# Editing a minibinder against S-adenosylmethionine tRNA ribosyltransferase

The starting design is a helical, 90-residue minibinder modelled against a sequence from Burkholderiales S-adenosylmethionine tRNA ribosyltransferase, possibly a single domain of the enzyme.

Target: MTATDSEIEHCIVELLTRRAAASSICPSDAARALGGDGDAWRDLMPAVRKTAARMARQGYIVITQGEATLDPDDIDHGPIRLRRGARFADIPLRRAKTRAPG

Starting binder: DKKFEKYLLRLAKLVERLEAKAAAVKAADKGGSPKLKKFLKKLKKLAKKRDMAKSFFDQDKIDESVKYANEVRKDLKDVEKLYEEVVASQ

Folding the sequences together gives this model.
């Protein structure tokens, strides 16, 4: 199972948008949404973390662990949460949601 | 394990609902109510346990995940009761 950086970003945006502004998700929520019910989502986890780190560097999201805000370049030390960042509304990829024509 | 995964998802939704309720009662607070402070503190601990349960589940450490999930389930009732006390005091 593979997913592009853009598809992962769109998924993170959708999950955070559907929730209250103060809410958070974990990276596996995005991986599972893209990968379905099997174990394929596990293969997506490195890519999801990579996209999340990029989004955090851009200010689109904030990566937290407990009460701490993590450095986007050092996020592989236990459970993390993804939250809306200061620039969440600036994410340009919200328009790229059409995948229906097959 | 699908049964346990659904249980985790249900618990996570209940915690998320409490987090949304916390935002509402914080907005209505007139001056740092002790009941509100206690509710928020307990909710924060509950959310951390929810996160630990999910993390252990994702790592296939099911025994640890179950431990935290059961703590979330138990603590939910206490946190919901504190929420009701906050609402009653406003």
């Amino acid at each position: 199972m593979t997913a592009t950086d853009s598809e992962i970003e769109h998924c993170i945006v959708e999950l955070l948008t559907r929730r209250a502004a103060a809410s958070s998700i974990c990276p596996s929520d995005a991986a599972r949404a893209l990968g379905g019910d099997g174990d394929a989502w596990r293969d997506l986890m490195p890519a999801v973390r990579k996209t999340a780190a990029r989004m955090a560097r851009q200010g689109y999201i904030v990566i937290t662990q407990g009460e701490a805000t993590l450095d986007p370049d050092d996020i592989d030390h236990g459970p993390i949460r993804l939250r809306r960042g200061a620039r969440f509304a600036d994410i340009p990829l919200r328009r790229a949601k059409t995948r229906a024509p097959g | 394990d699908k049964k346990f995964e659904k249980y985790l998802l249900r618990l996570a939704k209940l915690v998320e609902r409490l987090e949304a309720k916390a935002a509402a009662v914080k907005a209505a607070d007139k001056g740092g109510s002790p009941k509100l402070k206690k509710f928020l503190k307990k909710l924060k601990k509950l959310a951390k346990k929810r996160d630990m349960a999910k993390s252990f589940f994702d790592q296939d450490k099911i025994d640890e995940s179950v431990k935290y999930a059961n703590e979330v389930r138990k603590d939910l009732k206490d946190v919901e009761k504190l929420y009701e006390e906050v609402v009653a005091s406003q």

All structures here are computed, and every statement about binding is a prediction drawn from them, not a measurement.

From the binder's first helix, Glu5 and Glu16 form salt bridges with target Arg32 and Arg19. Along its second helix, Lys44 pairs with target Glu67, Asp51 with Arg81 and Lys54 with Asp29, while Ser55 rests against Pro79 and Phe57 against Arg32. Binder Asp58 contacts target Ser28, Arg32, Trp41 and Arg42, and the binder's loop residue Asp60 pairs with Arg42.

Each round edits the binder and compares the result with the parent, the best design up to that point.

## Round 1: R50D/D58K

With R50D/D58K, predicted affinity decreases. Binder Asp50 could relieve the parent's like-charge approach to target Arg81, but Lys58 puts a positive charge where aspartate paired with target Arg32 and hydrogen-bonded to Ser28 and Arg42. Repulsion there is plausible, although the variant has no reliable pose to inspect.

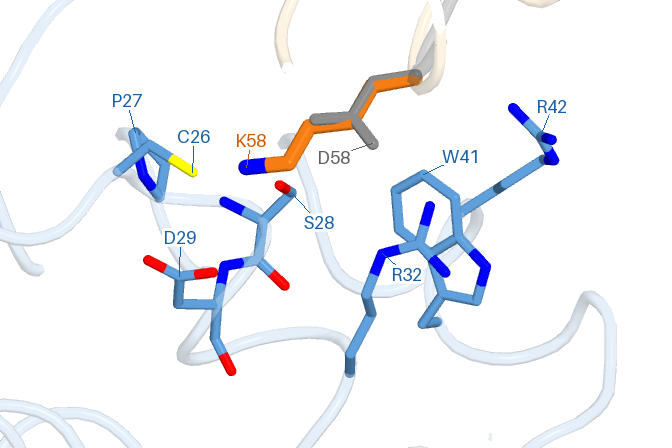
D58K laid onto the parent's pose near target Ser28, Arg32, Trp41 and Arg42, with the old side chain gray, the new one orange and target residues blue. These views use one predicted model apiece and draw its polar contacts as dashes; some don't hold up in repeat predictions, and the text doesn't count them.

## Round 2: R50E/D58G

R50E/D58G lowers predicted affinity. Binder position 50 again becomes acidic, while glycine removes the Asp58 side chain and tends to destabilize a helix. The binder cannot be placed with confidence, but losing the salt bridge to target Arg32 may outweigh any benefit near Arg81.

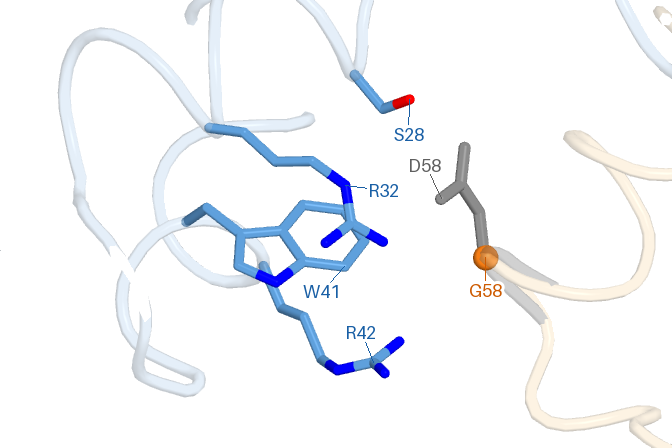
D58G laid onto the parent's pose beside target Ser28, Arg32, Trp41 and Arg42.

## Round 3: E5W/E16W/D58E

Predicted affinity falls with E5W/E16W/D58E. The tryptophans replace the binder's acidic partners for target Arg32 and Arg19, and Glu58 keeps its charge but reaches farther than aspartate. With the pose uncertain, lost salt bridges and added bulk are both possible causes.

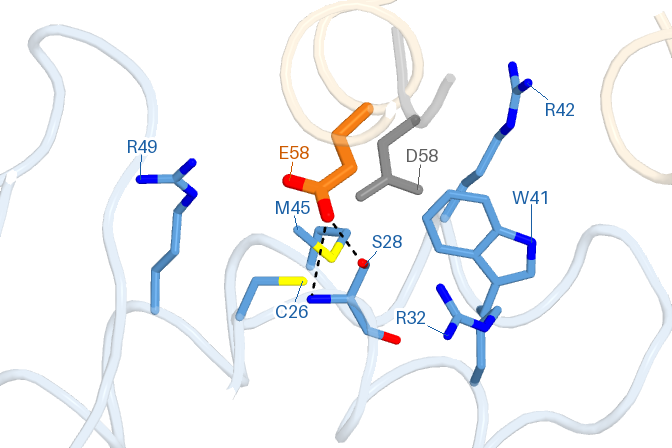
D58E among target Ser28, Arg32, Trp41 and Arg42.

## Round 4: E16Q/K48F

The pair E16Q/K48F decreases predicted affinity. Glutamine resembles binder Glu16 in shape but cannot form its salt bridge with target Arg19. Phe48 replaces a lysine that only grazes target Gly66. No dependable pose emerges, though the missing charge is a reasonable suspect, since Lys48 has little contact to lose.

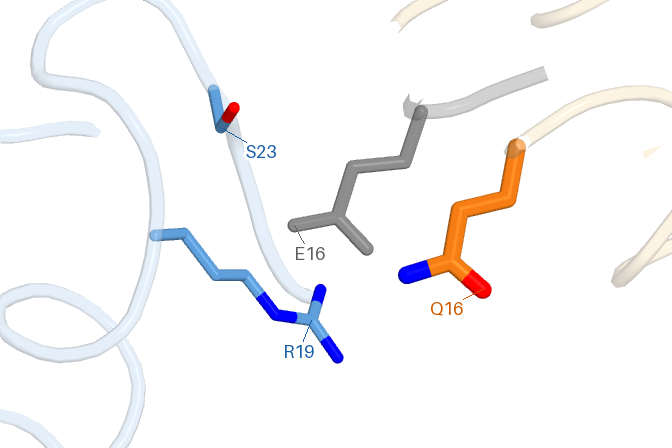
E16Q beside target Arg19 and Ser23.

## Round 5: E5Y/M52F/D58E

For E5Y/M52F/D58E, predicted affinity goes down. Tyr5 gives up the binder's charge pairing with target Arg32, Phe52 enlarges a residue at the edge of target Pro79, and Glu58 again lengthens the acid. The placement is unreliable, and the edits cannot be judged separately. The starting design remains the parent.

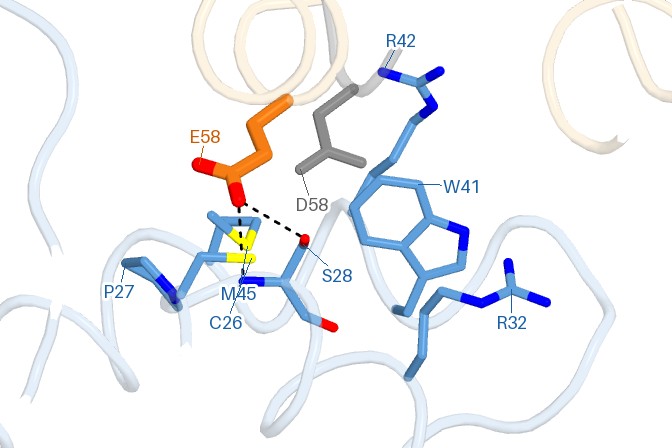
D58E with target Ser28, Arg32, Trp41 and Arg42 around it.

## Round 6: A20D/S55W

A20D/S55W increases predicted affinity by a large margin. Binder Ala20 has no consistent target contact, whereas Asp20 lies against target Arg19, forms a salt bridge with it and hydrogen-bonds to Ser23. Trp55 extends the serine's contact with target Pro79 to include Gly78. A broad aromatic ring suits such a loop, where glycine exposes the backbone and proline offers a nonpolar ring.

The pose also shifts. Binder Leu9 meets target Arg32, Asp51 moves its close packing from Arg81 to Pro79, Lys54 loses its hydrogen bond to Ser28, and Glu5 nears the like-charged Asp39. Either edit, or both, may account for the gain, and both pass into the new parent.

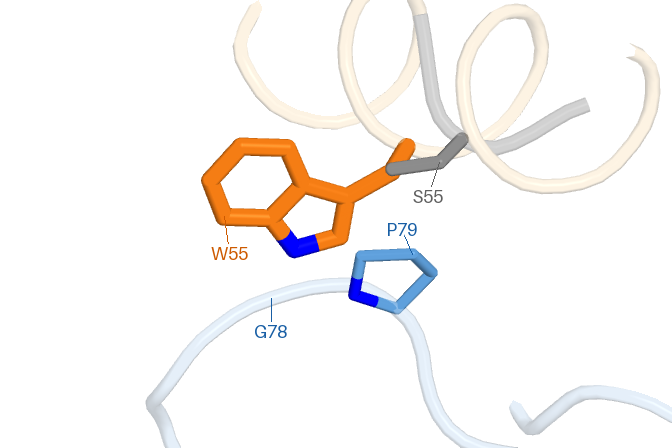
S55W beside target Gly78 and Pro79.

## Round 7: R50Y/F57A

Predicted affinity drops sharply with R50Y/F57A. Tyr50 removes the binder's like-charge approach to target Arg81 but finds no steady partner. In the parent, binder Phe57 lies against target Trp41 and makes a backbone hydrogen bond with Arg42; alanine merely brushes Arg42. The binder's Leu9 contact with target Arg32 and Asp20 salt bridge with Arg19 also disappear. New polar contacts elsewhere apparently cannot compensate, suggesting that the aromatic ring helps seat the binder.

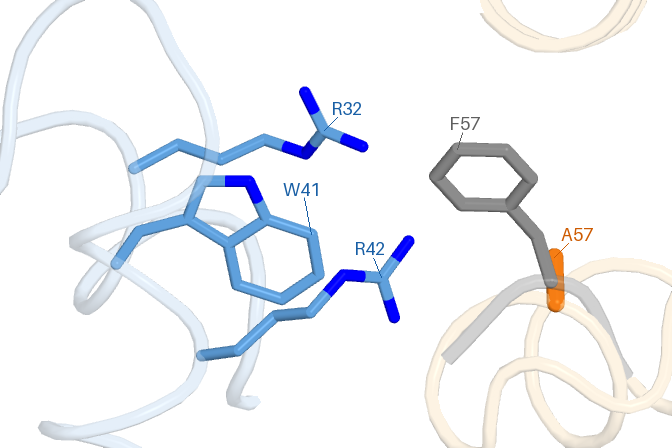
F57A near target Arg32, Trp41 and Arg42.

## Round 8: D51Y/W55F

D51Y/W55F brings a large decrease in predicted affinity. Tyrosine cannot reproduce the salt bridge from binder Asp51 to target Arg81, and phenylalanine offers target Gly78 and Pro79 a smaller ring. Both edits alter the same patch, and without a trustworthy pose their effects remain entangled.

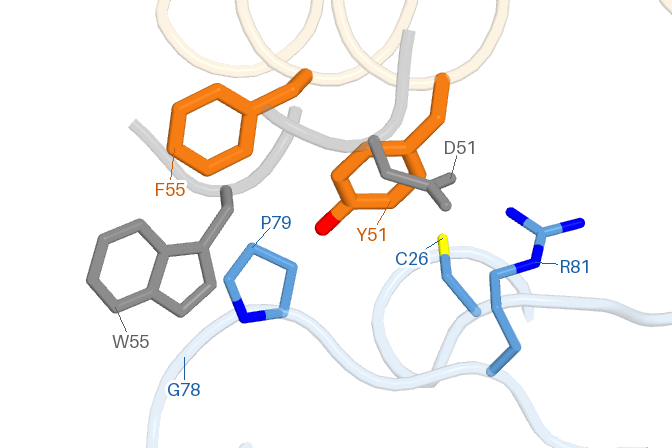
D51Y and W55F near target Gly78, Pro79 and Arg81.

## Round 9: E16W/D20Q/D51Q

With E16W/D20Q/D51Q, predicted affinity decreases steeply. Binder Glu16 and Asp20 both pair with target Arg19 in the parent, and Asp51 pairs with Arg81. All become neutral, and the binder no longer docks convincingly. Glutamine can still hydrogen-bond, so the result hints that these arginines favor charge over polarity alone, although bulky Trp16 may contribute.

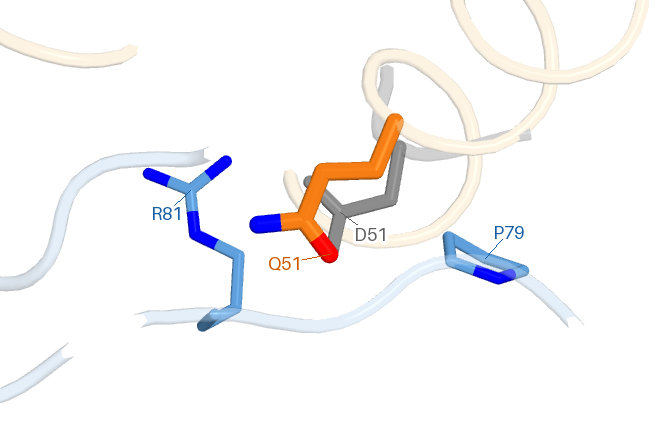
D51Q laid onto the parent's pose beside target Pro79 and Arg81.

## Round 10: D20Y/D51E/W55V

A large fall in predicted affinity follows D20Y/D51E/W55V. Binder Tyr20 lacks the charge that engages target Arg19, Glu51 lengthens the partner of Arg81, and valine has much less surface to offer Gly78 and Pro79. The pose is unresolved, so these are chemical expectations only.

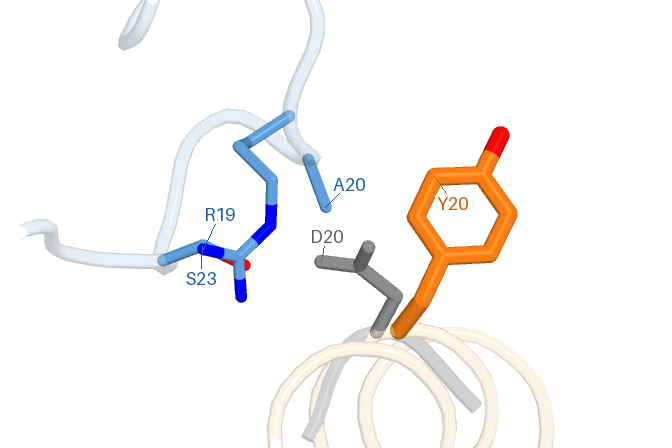
D20Y laid onto the parent's pose near target Arg19, Ala20 and Ser23.

## Round 11: K54R/W55F/D60Q

K54R/W55F/D60Q decreases predicted affinity. Binder Arg54 keeps the lysine's contacts with target Cys26 and Asp29 and adds a hydrogen bond to Ser28, but sits near the positive Arg32. Phe55 still covers target Gly78 and Pro79, and Gln60 lies more fully against Arg42 than aspartate does.

Elsewhere, binder Asp58 regains bonds to target Ser28 and Arg32, while Leu9 leaves Arg32 and Asp20 loses its salt bridge with Arg19. Local gains may thus come at the first helix's expense. Since Phe55 permits a defined pose here, Tyr51 becomes the likelier disruption in round 8.

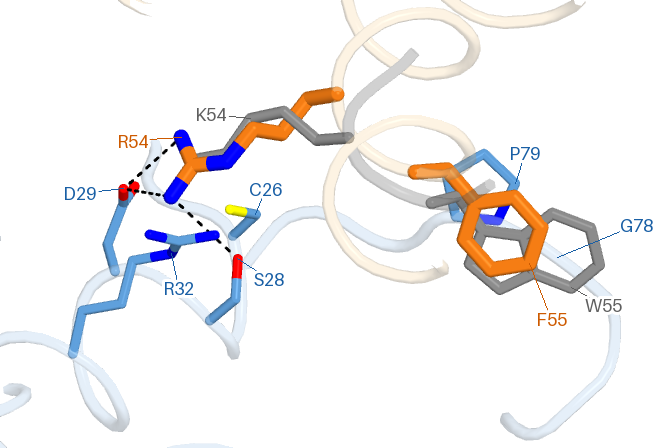
K54R and W55F with target Cys26, Ser28, Asp29, Arg32, Gly78 and Pro79.

## Round 12: E16D/D60L/L82A

Predicted affinity increases with E16D/D60L/L82A. Binder Asp16 preserves the glutamate's packing, backbone hydrogen bond and salt bridge with target Arg19, and also pairs with Arg81, despite approaching the acidic Asp29. Leu60 rests against target Arg42, whose long side chain offers nonpolar surface that aspartate hardly touches in the parent. Binder Asp20 gains packing and a hydrogen bond to the backbone of target Ala20.

Position 82, in the binder's third helix, has no steady target contact before or after. The shared salt bridges and the leucine contact are plausible sources of the gain, but neither is isolated. All three edits are carried forward.

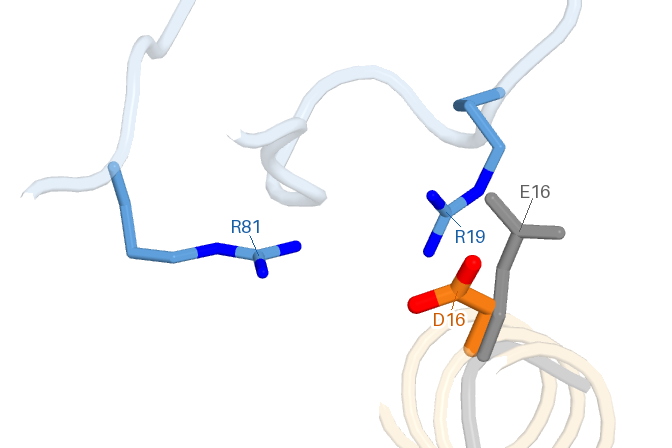
E16D with target Arg19 and Arg81.

## Round 13: D16P/K44Y/W55M

D16P/K44Y/W55M greatly reduces predicted affinity. Proline, a poor fit within a helix, loses all of binder Asp16's contacts, and nearby Asp20 loses its salt bridge to target Arg19 and its hold on Ala20. Binder Tyr44 trades the salt bridge with target Glu67 for contact with Gly66. Met55 still reaches Gly78 and Pro79, so the lost polar contacts offer the most visible explanation.

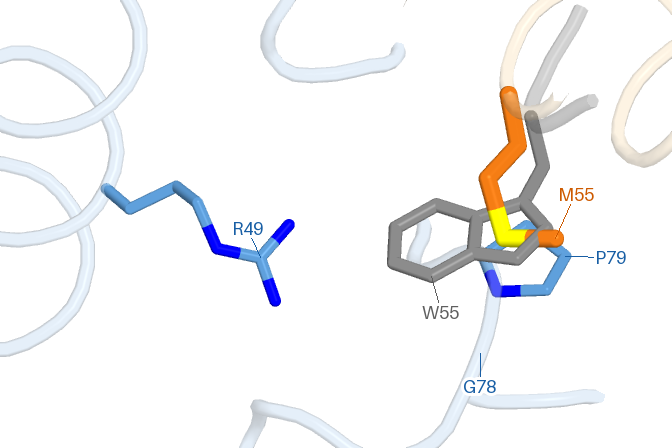
W55M near target Arg49, Gly78 and Pro79.

## Round 14: D16E/W55S

Under D16E/W55S, predicted affinity declines markedly. Both binder positions revert to their starting residues, and no convincing pose remains. Because Glu16 is compatible with a defined pose in the round 6 parent, removing tryptophan from target Gly78 and Pro79 is probably the larger cost.

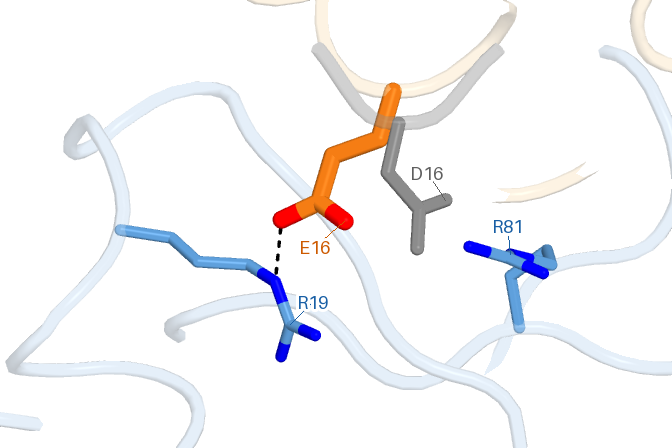
D16E near target Arg19 and Arg81.

## Round 15: D51K/D58I

Predicted affinity decreases substantially for D51K/D58I. Binder Lys51 brings a positive charge to the site that pairs with target Arg81. Isoleucine replaces Asp58, which lies against target Trp41 and makes a backbone hydrogen bond with Arg42. Charge repulsion and a poorly fitting branched side chain could both matter, but the pose is too uncertain to tell.

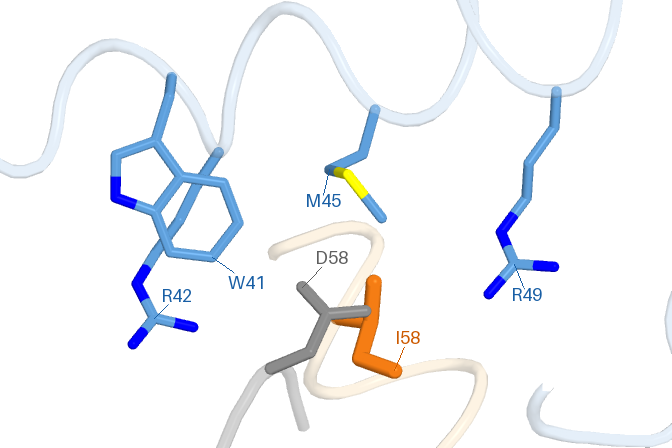
D58I near target Trp41, Arg42, Met45 and Arg49.

## Round 16: E5A/K44R/K54E

E5A/K44R/K54E leads to a decrease in predicted affinity. Binder Ala5 sheds both the salt bridge with target Arg32 and the unfavorable approach to Asp39, while Lys2 loses its pairing with Asp39. Binder Arg44 preserves the contacts with target Glu67. Glu54 gains a salt bridge to target Arg81, but leaves Cys26 and now faces Asp29 with a like charge. Even on this arginine-rich surface, an added acid apparently has to suit its immediate neighbors.

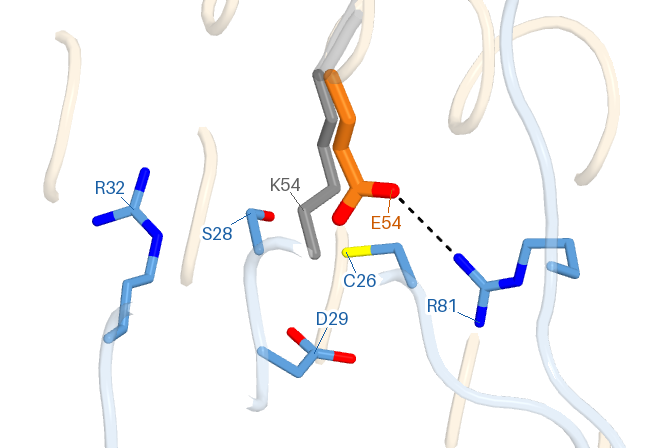
K54E among target Cys26, Ser28, Asp29, Arg32 and Arg81.

## Round 17: E5R/D20E/D51E

With E5R/D20E/D51E, predicted affinity falls considerably. Binder Arg5 reverses the charge facing target Arg32. Glu20 and Glu51 stay acidic but are longer than the aspartates that fit against target Arg19 and Arg81. No pose is well supported, and the charge reversal prevents a clean test of side-chain length.

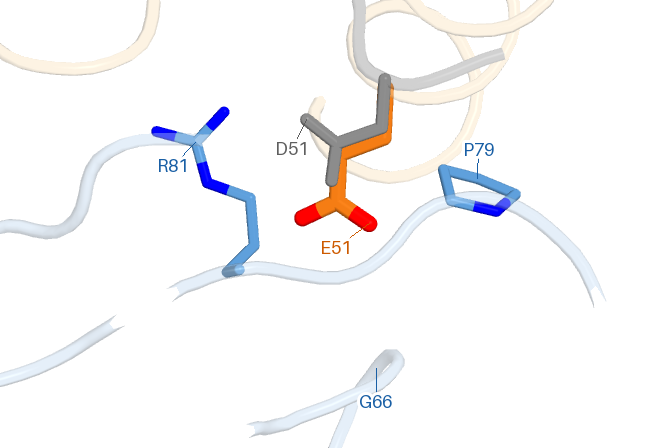
D51E near target Gly66, Pro79 and Arg81.

## The resulting design

The best design comes from round 12 and carries E16D/A20D/S55W/D60L/L82A. Its modelled interface is confident, and its predicted affinity is far above that of the start.

Final binder: DKKFEKYLLRLAKLVDRLEDKAAAVKAADKGGSPKLKKFLKKLKKLAKKRDMAKWFFDQLKIDESVKYANEVRKDLKDVEKAYEEVVASQ

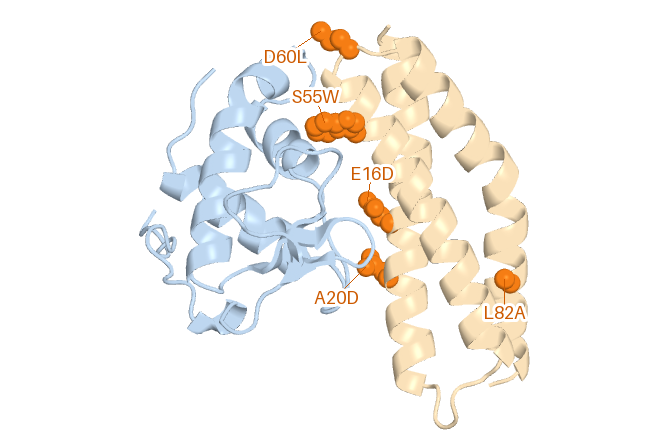
The final complex, with the target pale blue, the binder pale orange and side chains that differ from the start as orange spheres.

## What the target wants

The predictions favor acids facing the target's arginines: binder Asp16 between Arg19 and Arg81, Asp20 at Arg19 and Ser23, Asp51 at Arg81, and Glu5 at Arg32. They also favor positive partners for the target's acids, with binder Lys54 at Asp29 and lysine or perhaps arginine at position 44 facing Glu67.

Nonpolar contacts complete the modelled interface. Binder Trp55 covers target Gly78 and Pro79, Phe57 meets Trp41, and Leu9 and Leu60 lie along Arg32 and Arg42. Binder Asp58, beside target Trp41 and Arg42, is worth keeping, since every variant that replaces it has lower predicted affinity.

The predictions argue against neutralizing or reversing the paired charges, shrinking the aromatics at binder positions 55 and 57, or placing proline or glycine in the contacting helices. Even glutamate for aspartate deserves caution. Because every round combines edits, these preferences are better supported as a pattern than at any single position.